# A minibinder for a Thorarchaeota cofactor biosynthesis domain protein

The target is a dinitrogenase iron-molybdenum cofactor biosynthesis domain-containing protein from a Thorarchaeota archaeon. The sequence used may be one domain of it.

Target sequence: MEPAQGLREFLFVPEHYEAVNGKMTVIAFASLGENIDSDLSPHFGRCPYYVFVELDGSNVKDVWLKRSPFINGHNPGQVPQFIANAGANVIVSGGMGWRAIDWFKQLGVTPITTQPRKIRDILDDYIAGRLQGAESCSESEEHAHGHH

The site spans helices, strands and loops, and offers aromatic rings, charged side chains and backbone groups. The binder is a helical protein of 83 residues.

Starting sequence: PLSVAEQARLVSAAARRMSEARRDRLLQLINRIGRESGPEAQNAGKYLIRRIFQGRPEPEDAYAFLRLLSPRDRREIMRFLAQ

Modelled complex:
Amino acid sequence: MEPAQGLREFLFVPEHYEAVNGKMTVIAFASLGENIDSDLSPHFGRCPYYVFVELDGSNVKDVWLKRSPFINGHNPGQVPQFIANAGANVIVSGGMGWRAIDWFKQLGVTPITTQPRKIRDILDDYIAGRLQGAESCSESEEHAHGHH
Amino acid sequence: PLSVAEQARLVSAAARRMSEARRDRLLQLINRIGRESGPEAQNAGKYLIRRIFQGRPEPEDAYAFLRLLSPRDRREIMRFLAQ
């Protein structure tokens, strides 16, 4: 029987709350699979899943999954907005175009690109400070940028 | 006029009941205000966004964000809730 405790919580509005100012970081990984042992997607927006990791400093506090709502395509900005609305500080994928990088930055999400591999290994590299920021590697005609 | 703690309770309670579309607009508002209010507010805002997105916002999560905002920015959020 728990109704009395629940009702008391609704009756109280304290003058202030104790604020938790922890250094929480949420990392979104574009994922080919449903868990942290899955491979990173080669593209930030054409992936079946996003795996999210909450870090408190270097400690993994939580891991959760979202199935991508964009499997049938998306308008410009929809993926960046979805990631921002999930509260992510960082988005990691195998690749994204310069427009996506700019859009993420405008929304306060740090983009990182890295070679697709197991997400758990990428997370370890992130925690160790070994990942670098995103570099534009493709758009339509992305291969033409290298004249090859 | 509501205290910041009373505002925090209203934000968290309203976010639990909102439609998905209205919730998404609230999250966009929180993200924008947080980005414009400095690094500490941005951090607290992203945490509140995560809690709302997961469907479990608490008054403490909202308070951590709102207490860092100007009165004008808190009023903008409260005005959104009243619509």

All structures and changes in binding described here are computed, and none is measured. Each candidate is made from the working design, the best so far, and compared with it. At the outset, the model cannot place the binder on the target with confidence.

## 1. Lys46 to Asn

Changing Lys46 to Asn in the binder's third helix is predicted to be harmful. A long cation becomes a short amide, but neither version has a reliable pose from which to explain the loss. Lys46 stays.

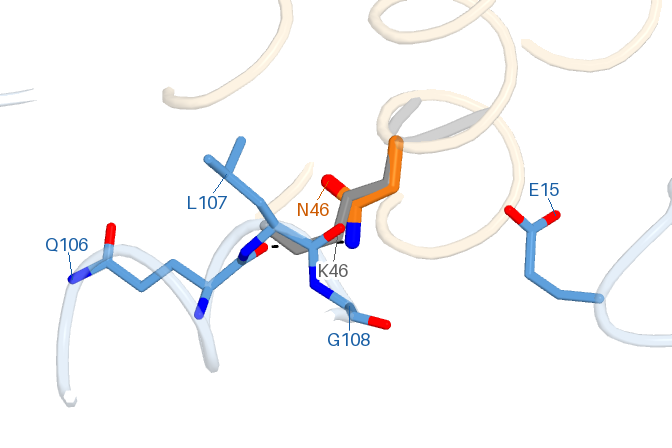
Lys46 to Asn near target Glu15, Gln106, Leu107 and Gly108, with the old binder laid onto the new pose, the old side chain gray, the new one orange and target residues blue. The close-ups each come from a single predicted structure, whose polar contacts are dashed; the description keeps to bonds found in a majority of the models.

## 2. Gln28 to Trp

With Gln28 to Trp, in the binder's second helix, predicted affinity is lower. The large indole leaves the placement uncertain, so no contact accounts for the result, and Gln28 is retained.

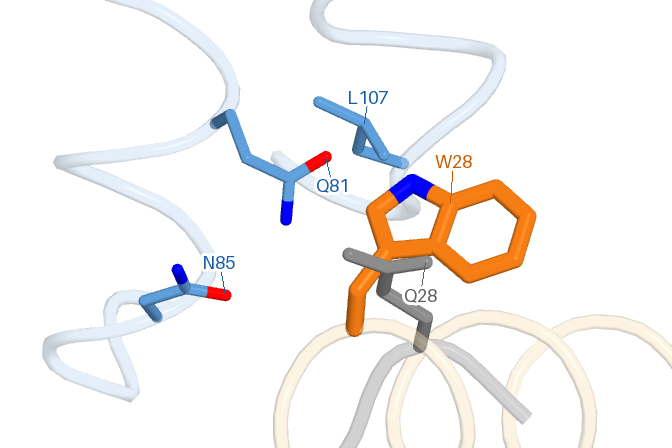
Gln28 to Trp, with target Gln81, Asn85 and Leu107.

## 3. Arg50 to Asn

The candidate carrying Arg50 to Asn is predicted to bind worse. The third helix gives up a positive charge and some reach, though without a dependable pose the cause remains open. The edit is dropped.

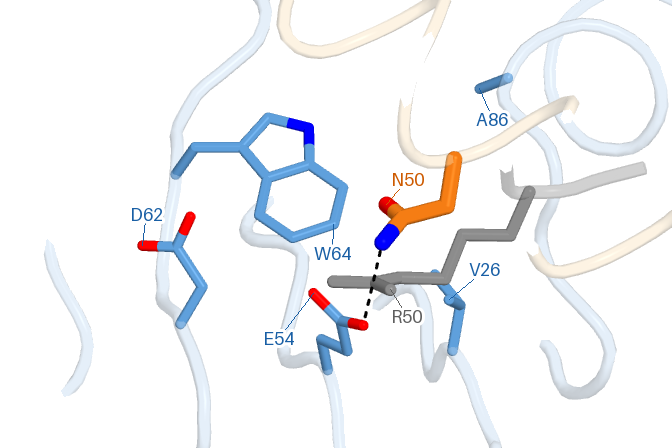
Arg50 to Asn, with target Val26, Asp62, Trp64 and Ala86.

## 4. Arg67 to Asn

Arg67 to Asn, in the binder's fourth helix, is predicted to be harmless, with no clear benefit. The binder's position is still unresolved, and the starting sequence remains the working design.

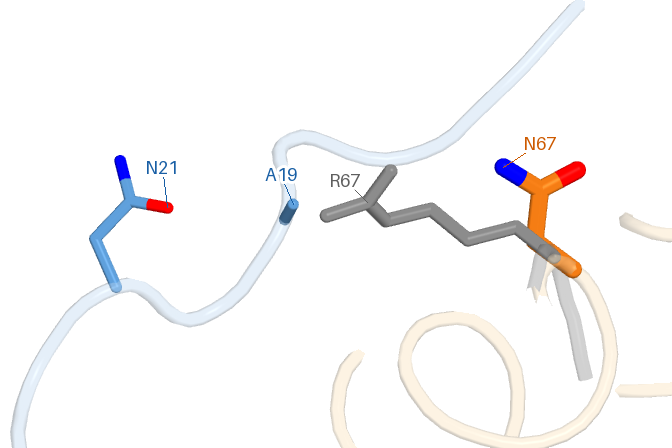
Arg67 to Asn, with target Ala19 and Asn21.

## 5. Ile49 to Leu

After Ile49 to Leu, the binder is far more likely to bind, by the model. A confident pose emerges, in which Leu49 on the third helix rests against target Gly87.

The two side chains are isomers, so the gain probably comes from shape. Isoleucine branches next to the backbone, and moving that branch outward may let the helix settle against the glycine's loop. Leu49 is carried forward.

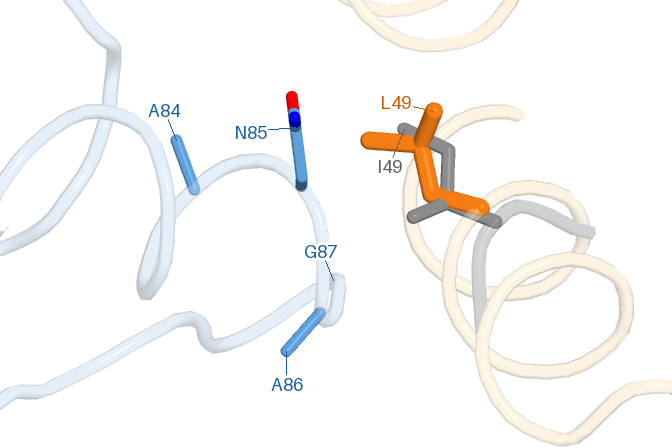
Ile49 to Leu, with target Ala84, Asn85, Ala86 and Gly87.

## 6. Gln28 to Asn

Shortening Gln28 to Asn is predicted to destabilize the complex greatly. The binder's glutamine lies against target Gln81, whereas asparagine hydrogen-bonds to target Asn85 instead. The new bond apparently cannot make up for the fit of the longer side chain. Gln28 stays.

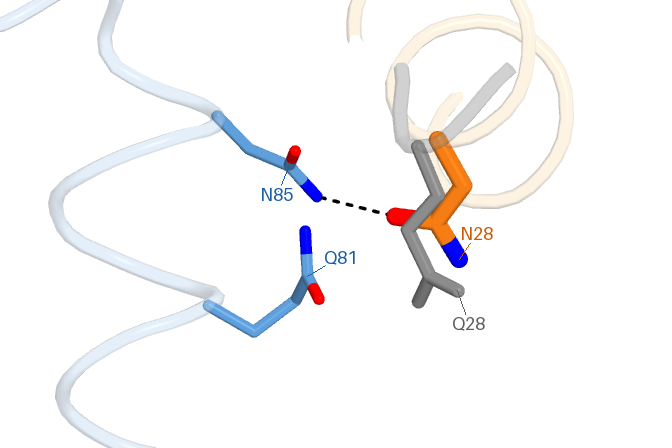
Gln28 to Asn, with target Gln81 and Asn85.

## 7. Leu27 to Val

Predicted affinity is far lower with Leu27 to Val. Leu27, on the binder's second helix, leans on target Asn85, and with valine the pose becomes uncertain. The shorter, beta-branched residue may fail to reach the target or may suit the helix less well. Leucine is kept.

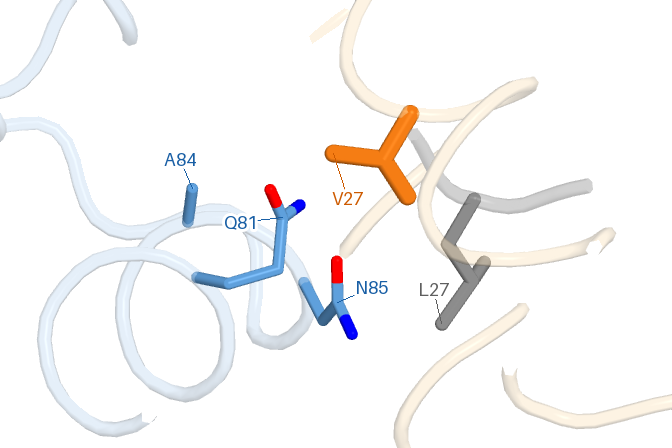
Leu27 to Val, with target Gln81, Ala84 and Asn85.

## 8. Ser3 to Gln

Ser3 to Gln, in the binder's opening loop, is predicted to be harmful. Neither residue touches the target consistently, but the pose moves: binder Ala5 and Pro59 lose target Tyr17, and binder Tyr63 loses target His16. The harm seems indirect, and the edit is discarded.

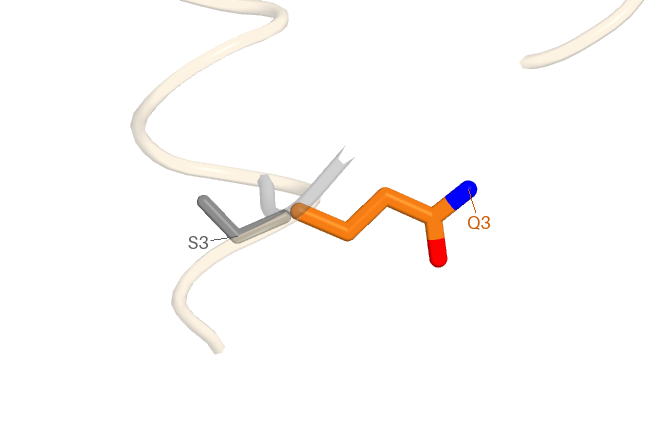
Ser3 to Gln, with the old binder laid onto the new pose and no target residue close enough to draw.

## 9. Arg35 to Leu

With Arg35 to Leu, the candidate is predicted to bind better. Arg35, on the binder's second helix, hydrogen-bonds to the backbone of target Gln106 and touches target Leu107 and Gly108. Leucine keeps only the Leu107 contact.

A compact nonpolar pairing may be worth more here than a bond that requires a flexible arginine to shed water and hold still. Leu35 joins the working design.

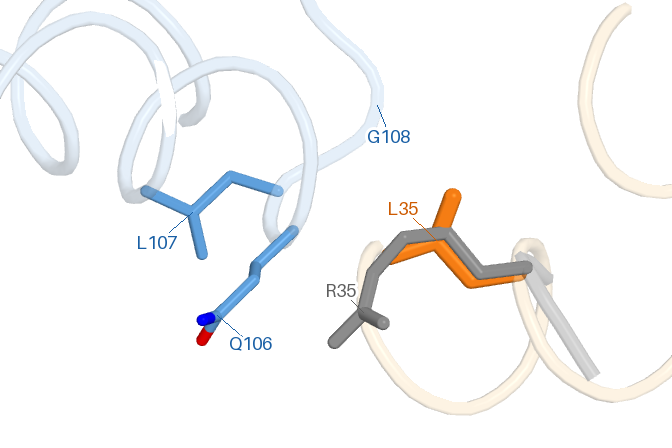
Arg35 to Leu, with target Gln106, Leu107 and Gly108.

## 10. Ala5 to Val, Leu27 to Val and Pro59 to Leu

Together, Ala5 to Val, Leu27 to Val and Pro59 to Leu make binding far less likely, by the model. Beforehand, binder Ala5 and Pro59, in the first and fourth helices, touch target Tyr17, and binder Leu27 meets target Asn85. Afterward there is no reliable pose.

Val27 could be cause enough, given candidate 7, so the other two edits cannot be judged. None is kept.

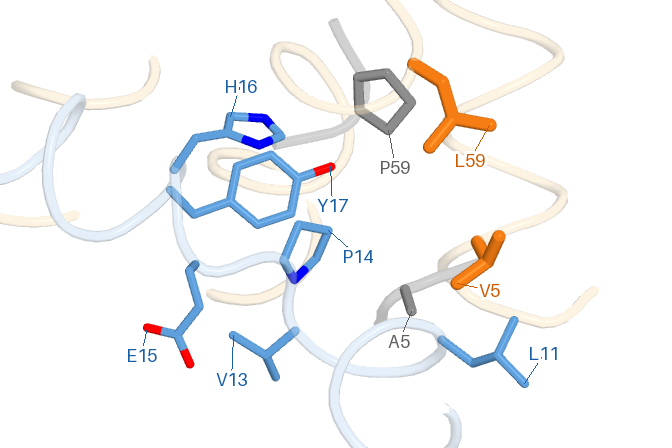
Ala5 to Val and Pro59 to Leu, with target Leu11 and Val13 through Tyr17.

## 11. Phe53 to Tyr

Phe53 to Tyr is predicted to be very harmful. From the binder's third helix, either ring sits among target Lys66, Phe82, Asn85 and Ala86, so the contacts do not explain the loss. One possibility is that the added hydroxyl is buried without a hydrogen-bond partner. Phe53 remains.

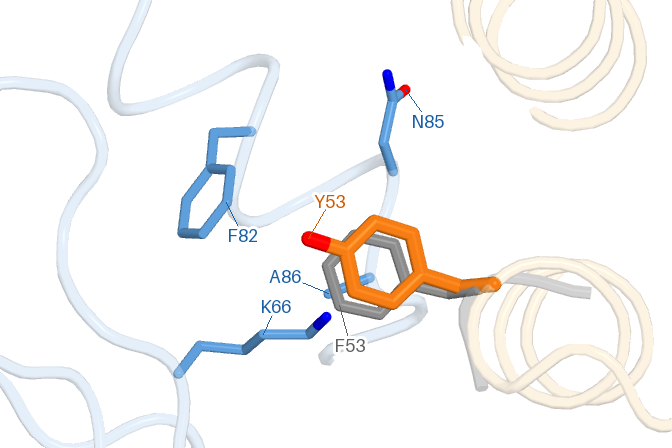
Phe53 to Tyr, with target Lys66, Phe82, Asn85 and Ala86.

## 12. Arg9 to Val, Leu49 to Phe and Phe53 to Tyr

The candidate combining Arg9 to Val, Leu49 to Phe and Phe53 to Tyr is predicted to bind far worse. In the working design, Arg9 on the first helix touches target Val13, Leu49 meets target Gly87, and Phe53 occupies the patch around target Phe82. The edited binder can no longer be placed confidently.

Tyr53 is a plausible cause, but the effects of the other edits are unknown. All three are dropped.

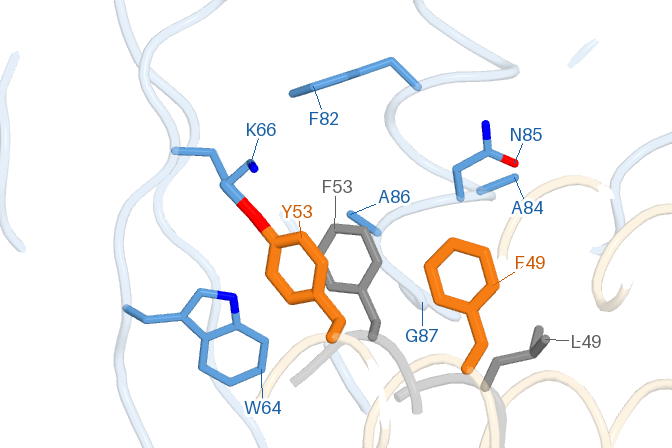
Phe53 to Tyr and Leu49 to Phe, with target Trp64, Lys66, Phe82 and Ala84 through Gly87.

## 13. Gln54 to Arg

Gln54 to Arg, on the binder's third helix, is predicted to stabilize the complex. Arginine preserves glutamine's contact with target Trp64 and adds a salt bridge to target Asp62. A long cation suits an aromatic ring beside an acid, which probably explains the gain.

The pose also shifts. Binder Tyr47 meets target Tyr17 and Asn21, binder Glu60 and Tyr63 leave that tyrosine, and binder Glu40 approaches the like charge of target Glu18. Arg54 is adopted.

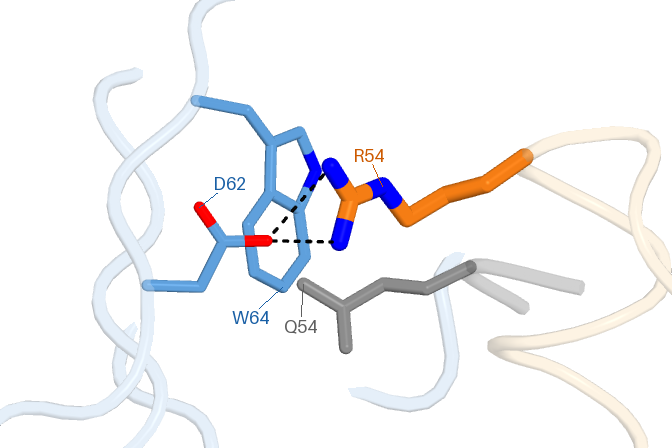
Gln54 to Arg, with target Asp62 and Trp64.

## 14. Ala8 to Thr

Ala8 to Thr lowers predicted affinity. Neither residue makes lasting contact with the target, so the interface offers no explanation. Threonine's weaker helix preference may unsettle the binder's first helix. Ala8 stays.

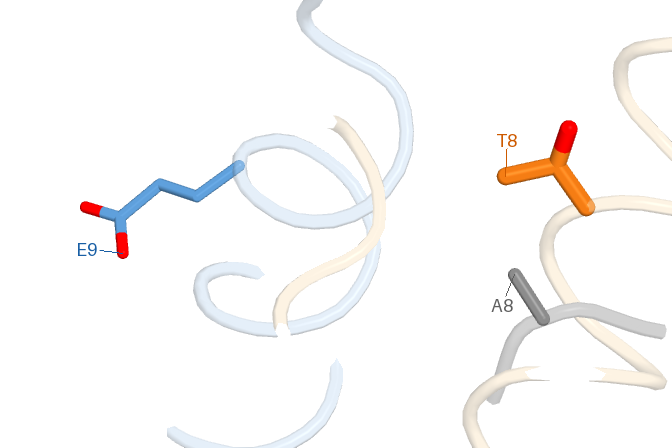
Ala8 to Thr, with target Glu9.

## 15. Glu40 to Arg, Tyr47 to Leu and Leu49 to Gln

As a group, Glu40 to Arg, Tyr47 to Leu and Leu49 to Gln are predicted to be helpful. All lie on the binder's third helix. Arg40 replaces a likely repulsion from target Glu18 with packing and a salt bridge. Leu47 keeps target Asn21 but gives up target Tyr17. Gln49 trades contact with target Gly87 for a hydrogen bond to the backbone of target Ala84.

Nearby, binder Asn43 now touches target Gly22 and bonds to its backbone, while binder Lys46 settles against target Gly87. The charge reversal is an appealing explanation, but no candidate isolates it. All three edits are carried forward.

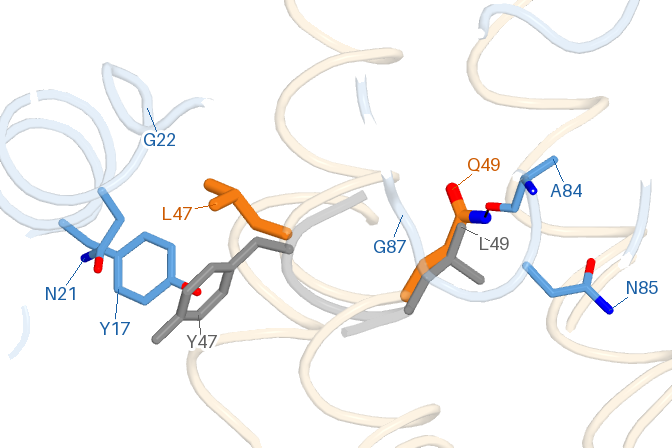
Leu49 to Gln and Tyr47 to Leu, with target Tyr17, Asn21, Gly22, Ala84, Asn85 and Gly87.

## 16. Arg9 to His

Predicted affinity is about the same after Arg9 to His. Binder Arg9 now hydrogen-bonds to the backbone of target Gly6, while histidine finds no regular partner, suggesting that this bond adds little. The working design keeps Arg9.

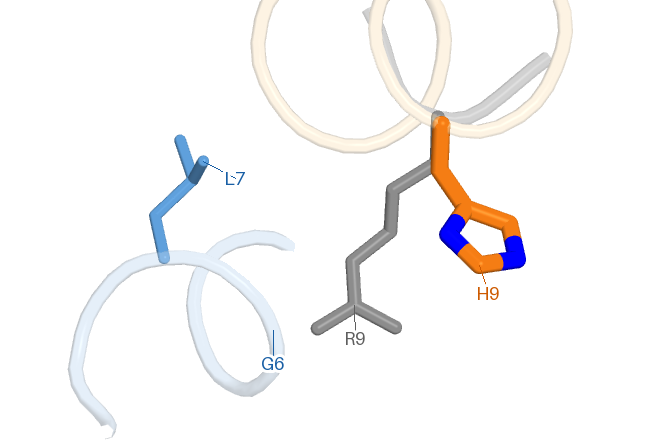
Arg9 to His, with target Gly6 and Leu7.

## The resulting design

Candidate 15 is the best overall and is predicted to bind far better than the start. It differs from the start by Leu35, Arg40, Leu47, Gln49 and Arg54, and its interface is modelled with confidence.

Final sequence: PLSVAEQARLVSAAARRMSEARRDRLLQLINRIGLESGPRAQNAGKLLQRRIFRGRPEPEDAYAFLRLLSPRDRREIMRFLAQ

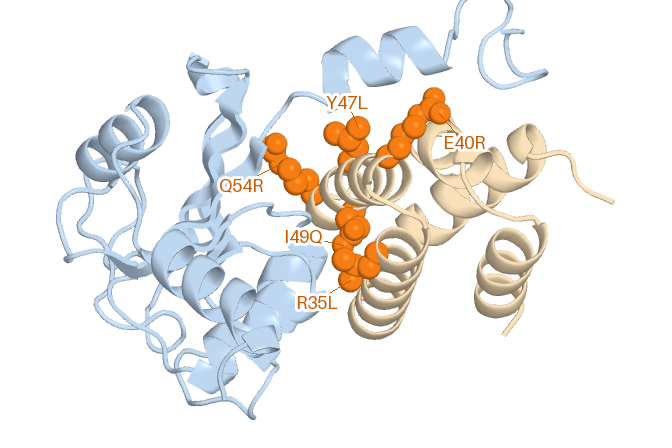
The whole final complex, with the target pale blue, the binder pale orange and side chains that differ from the start as orange spheres.

## What this target wants from a binder

The predictions favor an interface centred on the binder's third helix, with phenylalanine at 53 against target Phe82 and a long cation at 54 beside target Asp62 and Trp64. Position 49 does far better in the model with leucine than isoleucine, and accepts glutamine alongside Leu47 and an Arg40 that pairs with target Glu18. Binder Lys46 and Arg50 bond to the target's backbone, and both are favored over asparagine, though tested only in the starting design.

On the second helix, the model prefers leucine at 27, glutamine at 28 and leucine at 35, facing target Asn85, Gln81 and Leu107 respectively. On the fourth, binder Glu60 pairs with target Arg8, Tyr63 lies against target Phe12 and Pro14, and Arg67 bridges target Glu15 and Glu18, although these contacts are untested in the final pose.

The predictions argue against shortening binder positions 27 or 28, adding a hydroxyl at 53, or placing a beta-branched residue at 8, 27 or 49. They also suggest that a snug fit can matter more than an extra hydrogen bond.